Client: Which surface of the target does the binder cover?

Consultant: A patch of helices, strands and loop, mixing charged and hydrophobic side chains, on a Listeria primase-like DNA-binding domain-containing protein. The structures and binding changes are all computed, not measured.

Client: The target is: GLGMPKAVEKASSEYKSEMDVITAFIEDCCDVGEKQEVDVKVLYETYREWAKDNGQYLMSNTKFGKELGLKFEKKKTNSRRKYIGVALNKEYFKINMNF

The starting nanobody is: EVQLVESGGGLVQPGGSLRLSCAASGFDFRLYGYAWFRQAPGKEREFVAESSLSFLTDYGASVVGRFTMSRDDSKNTVYLQMNSLRAEDTAVYYCAASENPNLADDYKYWGQGTLVTVSS

Predicted starting complex, target first:
């Protein structure tokens, strides 16, 4: 685009650094699929730990929930609020429990 | 066979402290979510704390700031450190486990409980 001829990738308006962090988190830590579910607090707090461990941008709970809600439906039950379509994968639990 | 065994209950004075343990066996400890519940005589069972990872814990409003849940994956053991105990903390305390560490499901496995009595 015009940004590419006149601007480097840093100045591009289509650069989505915050979405890049969420994408990286999902790729590193999550399974995506229609049967996947996760408690909203579990996912956010795990994202926070992952971001700290990997030097990534730390979003607030509110911003993370807003961005995740654009990708995955939230559902409320009597006891919890859940994202539908995403969950922490079992490999994450195995790797990150060794401490 | 999945087993949860609580220990560490006893008699303690108001303002005192007690640490409960829950030893888990018969499964891959790291692939479960854990919780503590309590039930006083004549009362409904009350949520106390839950955690799927050692750094991620949620607490009931009546105990937040006083109780700390932790886990030691190398020992397959979950702990509940109870500080600043009050008479209303008197109850049988139960350890529970969910097969889904994402905490999306109900708790299926329960221990037999350990009695905590807080009295002068």
């Amino acid at each position: 685009g015009l940004g590419m001829p006149k601007a480097v990738e840093k100045a591009s308006s289509e650069y989505k650094s915050e979405m890049d962090v969420i994408t990286a988190f999902i790729e590193d830590c999550c399974d995506v699929g229609e049967k996947q579910e996760v408690d909203v607090k579990v996912l956010y707090e795990t994202y926070r730990e992952w971001a700290k461990d990997n030097g990534q941008y730390l979003m607030s709970n509110t911003k993370f929930g807003k961005e995740l809600g654009l990708k995955f439906e939230k559902k409320k039950t009597n006891s919890r609020r859940k994202y539908i379509g995403v969950a922490l994968n079992k490999e994450y639990f195995k790797i990150n429990m060794n401490f | 066979e999945v087993q949860l065994v609580e220990s560490g209950g006893g008699l303690v004075q108001p303002g005192g402290s007690l640490r409960l343990s829950c030893a888990a066996s018969g499964f891959d400890f790291r692939l479960y979510g854990y919780a503590w519940f309590r039930q006083a005589p004549g009362k409904e069972r009350e949520f106390v704390a839950e955690s799927s990872l050692s750094f991620l814990t949620d607490y009931g409003a009546s105990v937040v700031g006083r109780f700390t849940m932790s886990r030691d994956d190398s020992k397959n053991t979950v702990y509940l450190q109870m500080n600043s105990l009050r008479a209303e903390d008197t109850a049988v305390y139960y350890c529970a486990a969910s097969e889904n560490p994402n905490l999306a499901d109900d708790y299926k496995y329960w221990g037999q409980g350990t009695l905590v009595t807080v009295s002068s």

Consultant: Numbering is sequential along each chain, without an antibody scheme. Swapped residues are the binder's, and the partners they touch are the target's. Each step modifies the best design so far, the reference.

Client: What does L56M/L103F do?

Consultant: L56 in CDR2 rests on V42 and E45; L103 in CDR3 touches V42, and its backbone hydrogen-bonds to R80. Predicted affinity falls sharply. No reliable pose emerges, so the cause is unclear.

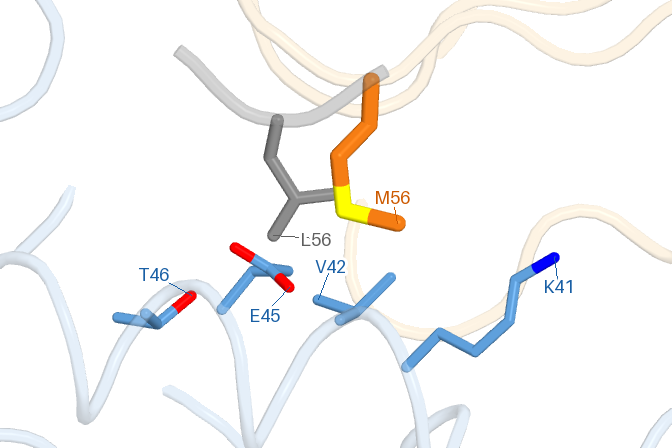
L56M near target K41, V42, E45 and T46, with the old side chain gray, the new orange and the target blue. In every panel, a dashed line is a polar contact in that particular model; the description keeps to bonds found in a majority of the models.

Client: And S52F/L53I/L56N, all in CDR2?

Consultant: S52 grazes V42 and M97, L53 lies against F93 and M97, and L56 against V42 and E45. Computed binding goes down steeply. The pose is uncertain, so crowding by phenylalanine is only a guess.

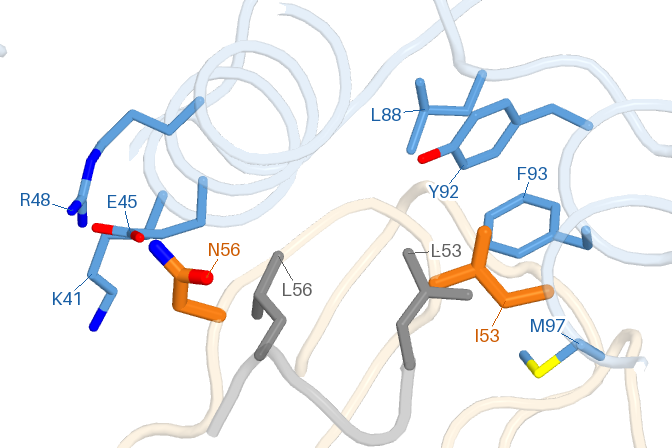
L53I/L56N laid onto the earlier pose, near target E45, F93 and M97.

Client: What about L53G/S54P/T57I?

Consultant: L53 meets F93 and M97, while S54 and T57 have no stable partner. This step is predicted to boost binding and becomes the reference. G53 keeps only faint contact and I57 has nothing steady, but P54 settles against T46, L88, Y92 and F93. Binder L103 also shifts onto E37 and V38. Glycine may make room for proline to reach the aromatic patch, though the swaps aren't separated.

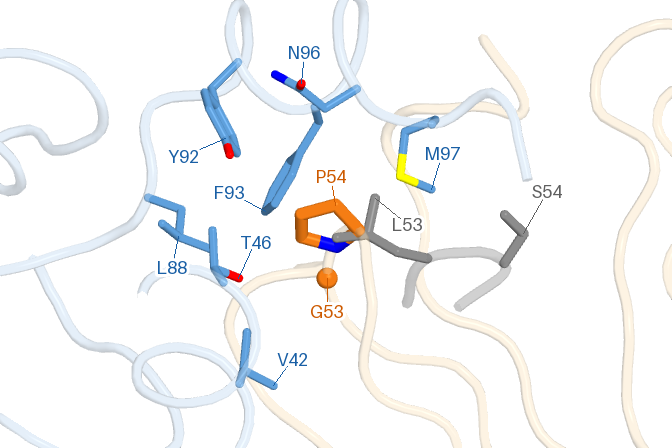
S54P/L53G near target T46, L88, Y92 and F93, with the old binder laid onto the new pose.

Client: How does S52A/A104L fare?

Consultant: S52 brushes V42; A104 in CDR3 hardly reaches D39 and R80. Predicted affinity rises, and both swaps carry forward. A52 remains a light contact, whereas L104 lies across D39, V42 and R80, plausibly filling space that alanine leaves empty.

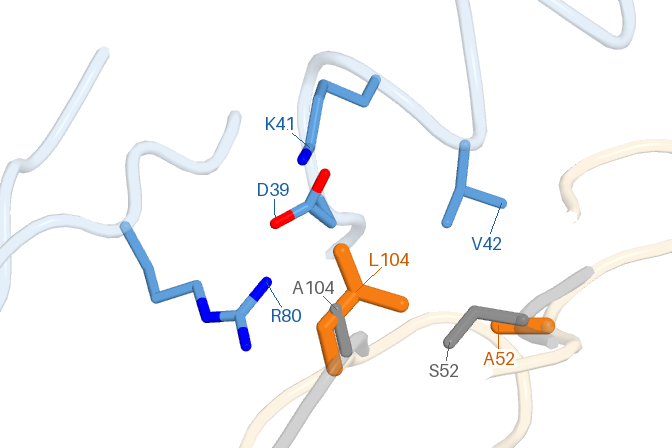
A104L/S52A near target D39, V42 and R80.

Client: And P54I?

Consultant: P54 now sits against T46, Y92, F93 and N96. Computed binding is about level, so the reference stays. Isoleucine retains Y92 and N96, suggesting some tolerance for another compact hydrophobic residue.

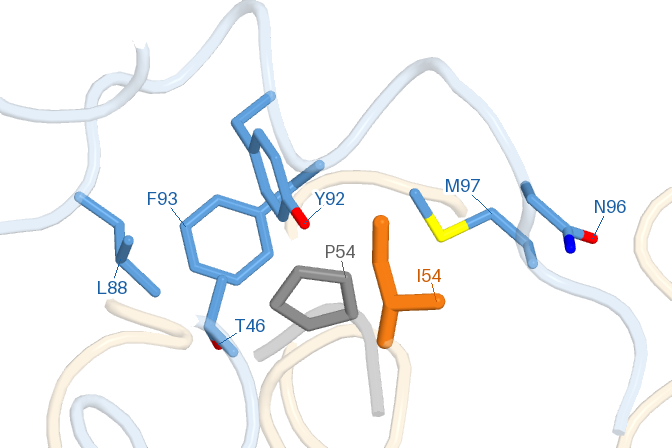
P54I near target T46, Y92, F93 and N96.

Client: What happens with L31D/A52L/G53I?

Consultant: L31 in CDR1 leans on K90 and K94; A52 and G53 skim V42, and G53 also F93. The step is expected to reduce affinity greatly. D31 keeps only K94, L52 presses on V42, and I53 on V42, F93 and M97. Binder P54 loses F93, so the added bulk may displace the loop.

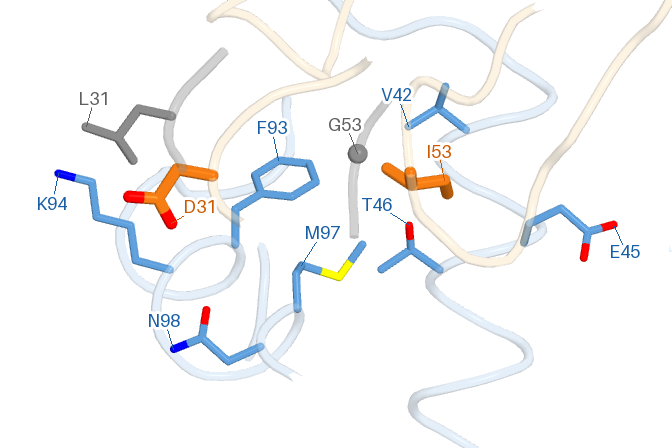
G53I/L31D near target V42, F93, K94 and M97.

Client: And G53Y by itself?

Consultant: From glycine's faint contact with V42 and F93, predicted affinity falls a long way. Tyrosine rests on M97 and hydrogen-bonds to its backbone, but binder D28, L31 and L56 lose K94, K90 and V42 respectively. A large side chain here seems to unseat contacts elsewhere.

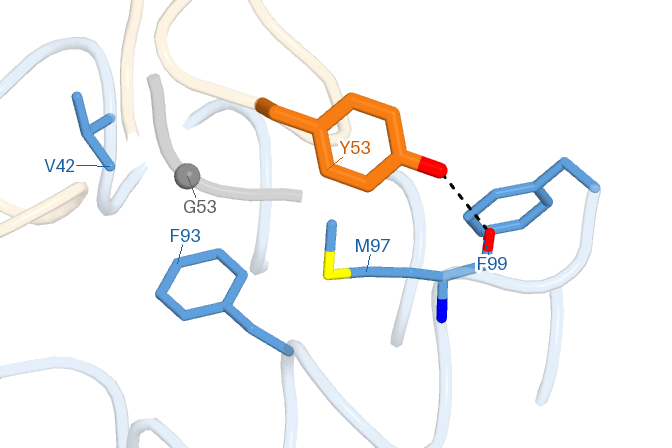
G53Y near target V42, F93, M97 and F99.

Client: What does L31K/P54L/P101L do?

Consultant: L31 touches K90 and K94, P54 the patch around Y92, and P101 in CDR3 touches F93. It is predicted to diminish binding. Both new leucines reach M97, but L54 gives up T46 and F93, and K31 leaves the target lysines, perhaps through charge repulsion.

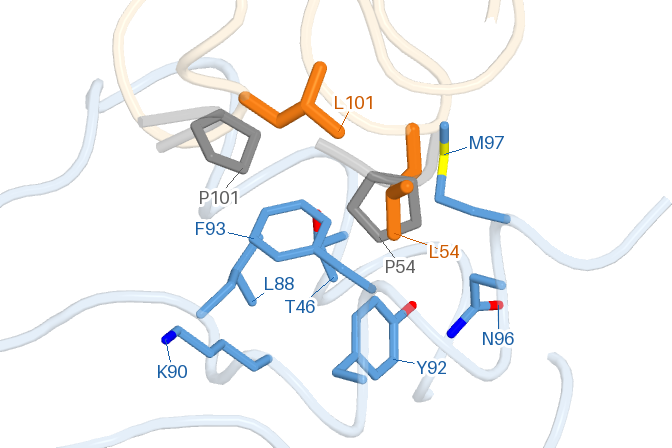
P54L/P101L near target Y92, F93, N96 and M97.

Client: How about G53L/L104A?

Consultant: G53 grazes V42 and F93, while L104 covers D39, V42 and R80. With these starting residues restored, computed binding goes down. L53 engages V42 and F93 as binder P54 loses F93, and A104 merely brushes R80. Either crowding at 53 or a gap at 104 could contribute.

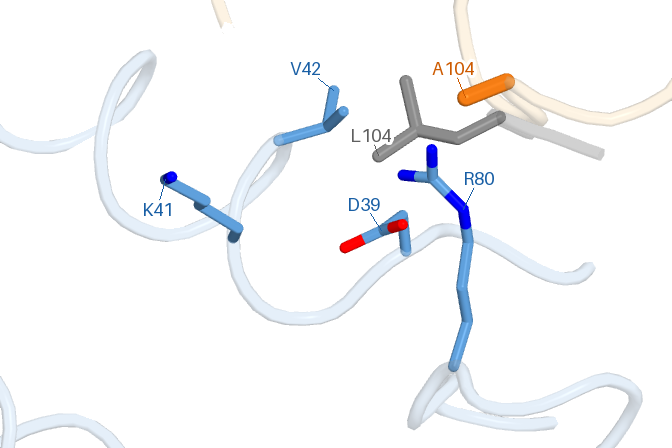
L104A near target D39, V42 and R80.

Client: And P101I?

Consultant: P101 lies on F93. Predicted affinity falls. Isoleucine only skims V42 and F93, so proline's ring probably fits the aromatic side chain better, or holds CDR3 in a useful shape.

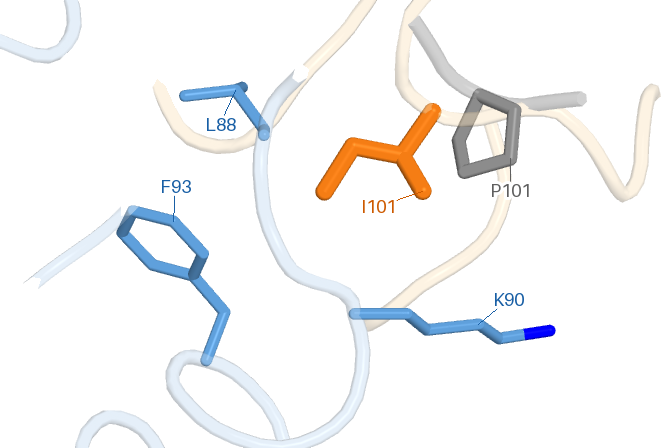
P101I near target L88, K90 and F93.

Client: What about L104S?

Consultant: Leucine spans D39, V42 and R80, and the swap is expected to reduce affinity. Serine hydrogen-bonds to D39, which apparently cannot repay the lost nonpolar packing.

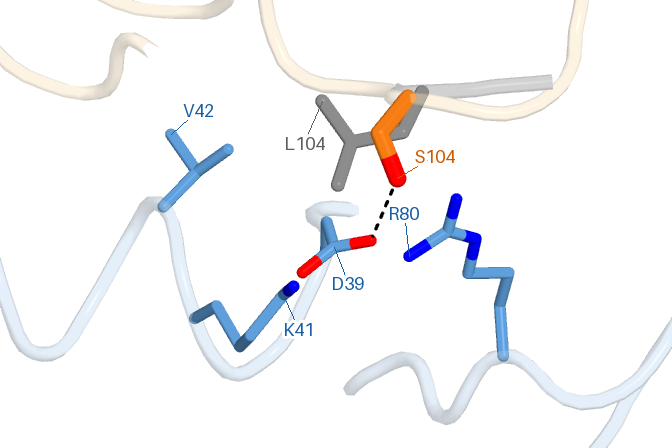
L104S near target D39, V42 and R80.

Client: And next door, L103P?

Consultant: L103 rests on the strand residues E37 and V38. Computed binding goes down drastically, leaving no dependable pose. Proline might distort the neighboring backbone hydrogen bond between binder N102 and target D39.

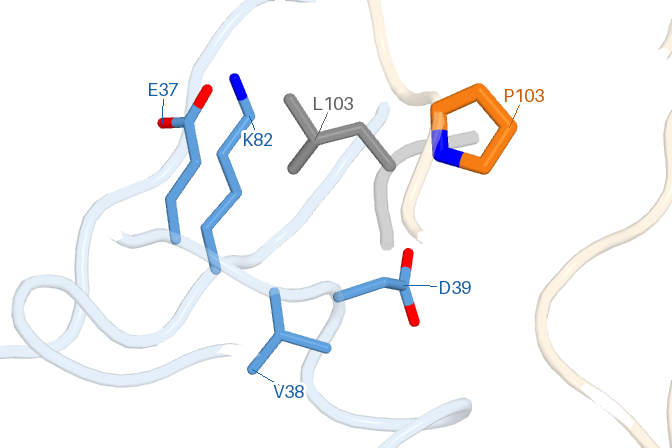
L103P near target E37, V38, D39 and K82.

Client: What comes of D28K/D105W?

Consultant: D28 in CDR1 forms a salt bridge with K94; D105 in CDR3 scarcely meets R80. The pair is predicted to diminish binding. W105 lies against R80, but K28 puts a positive charge beside K94, and repulsion may outweigh that gain.

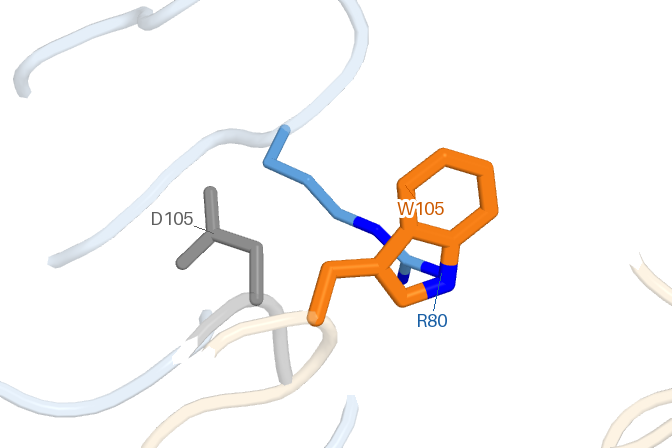
D105W near target R80.

Client: And D106N?

Consultant: D106 in CDR3 has no consistent target contact. Predicted affinity rises sharply, making this the reference. N106 has none either, so direct contacts don't explain it. Elsewhere, binder F55 gains Y92 and F93 and binder I57 gains K41, while some contacts go, including the D28 salt bridge. Removing the charge may indirectly change how the binder sits.

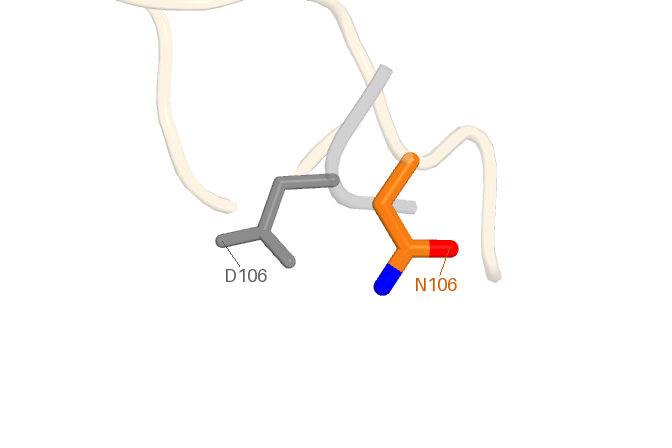
D106N, with no target residue close enough to draw.

Client: How does L31F/L56H fare?

Consultant: L31 touches K90 and K94, and L56 now touches F99. Computed binding goes down. F31 adds F93; H56 meets K41 and V42 and hydrogen-bonds to E45. Yet binder F55 loses F93 and M97, and binder I57 loses K41, so the newcomers may compete with them for the same surface.

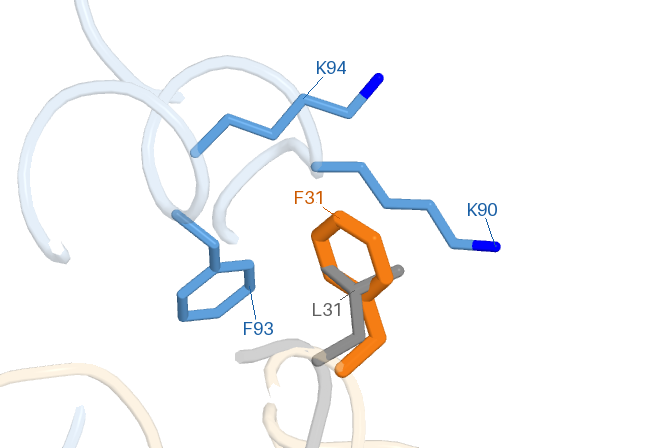
L31F near target K90, F93 and K94.

Client: What about A52W/P54Q/P101Y?

Consultant: A52 sits on V42, P54 on F93 and M97, and P101 on F93. This is expected to reduce affinity severely. W52 and Y101 both reach L88 and F93, with tyrosine hydrogen-bonding to the target backbone, while Q54 moves to F99. Binder F55 loses T46, Y92 and F93, possibly pushed out by the large rings.

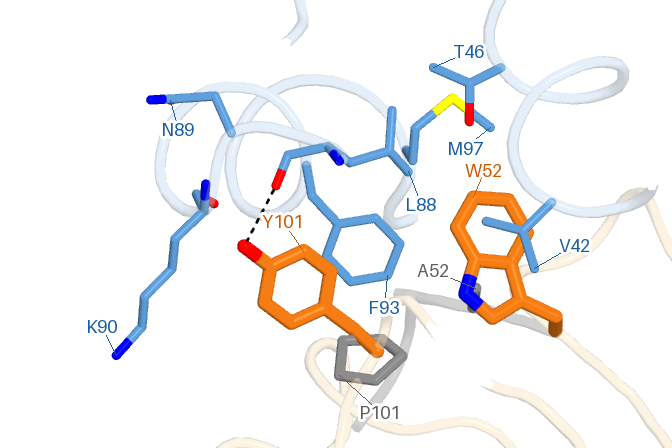
P101Y/A52W near target V42, L88, K90 and F93.

Client: And L103R?

Consultant: L103 contacts E37, V38 and K82. Predicted affinity falls steeply. Arginine forms a salt bridge with E37 but loses V38 and brings its charge near K82. Leucine likely suits this mixed-charge site by packing against the side chains' carbon atoms without repelling either charge.

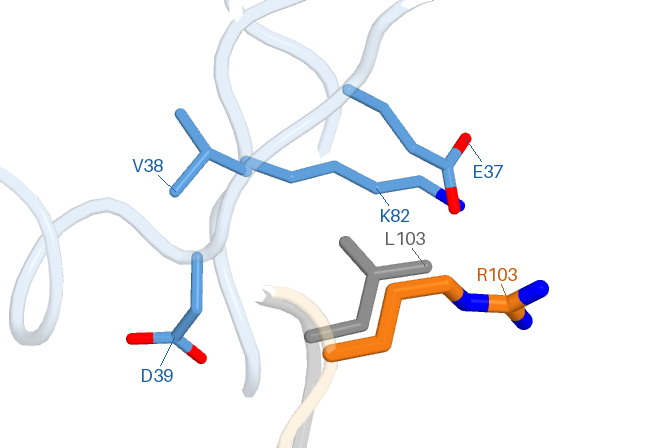
L103R near target E37, V38 and K82.

Client: What does G53R/L103N/L104M do?

Consultant: G53 grazes F93 and F99, L103 touches E37, V38 and K82, and L104 touches V42. It is predicted to diminish binding greatly. There is no trustworthy pose, though bulk at 53 and losing leucine at 103 are both plausible causes.

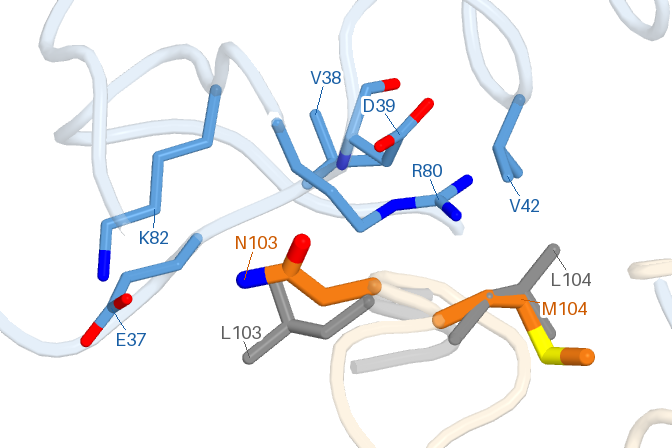
L103N/L104M laid onto the earlier pose, near target E37, V38, V42 and K82.

Client: Which design is best overall?

Consultant: The one carrying S52A/L53G/S54P/T57I/A104L/D106N, with a confidently modelled interface and predicted affinity far above the start: EVQLVESGGGLVQPGGSLRLSCAASGFDFRLYGYAWFRQAPGKEREFVAESAGPFLIDYGASVVGRFTMSRDDSKNTVYLQMNSLRAEDTAVYYCAASENPNLLDNYKYWGQGTLVTVSS

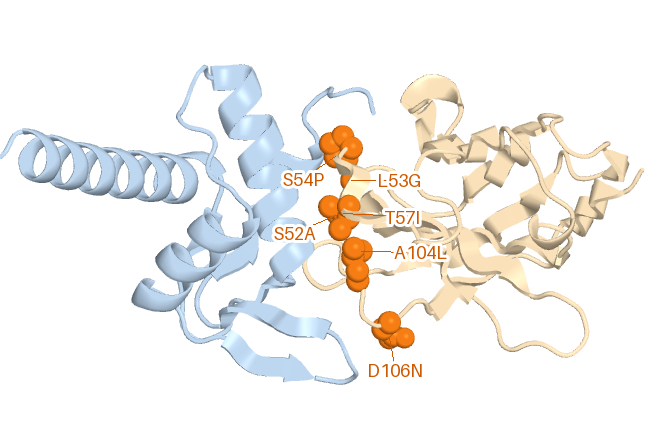
The final complex, with the target pale blue, the binder pale orange and the changed side chains as orange spheres.

Client: So what does this target want from a binder?

Consultant: The predictions favor hydrophobic rings around target F93, supplied by binder P54, F55 and P101, with isoleucine tolerated at 54. Small residues at binder 52 and 53 seem to leave them room. In CDR3, N102 pairs its backbone with target D39, leucine is preferred at 103 against target E37, V38 and K82 and at 104 against target V42, and neutral asparagine beats aspartate at 106. Around this core, binder L31, L56 and I57 add nonpolar packing, while binder E50 and D58 form salt bridges with target R80 and K41.

The predictions disfavor bulk at 53, replacing P101 or L103, and shrinking L104. Less certainly, they argue against bulk at 52 and added lysines near target K94. A new hydrogen bond or salt bridge is a poor trade here when it costs existing packing.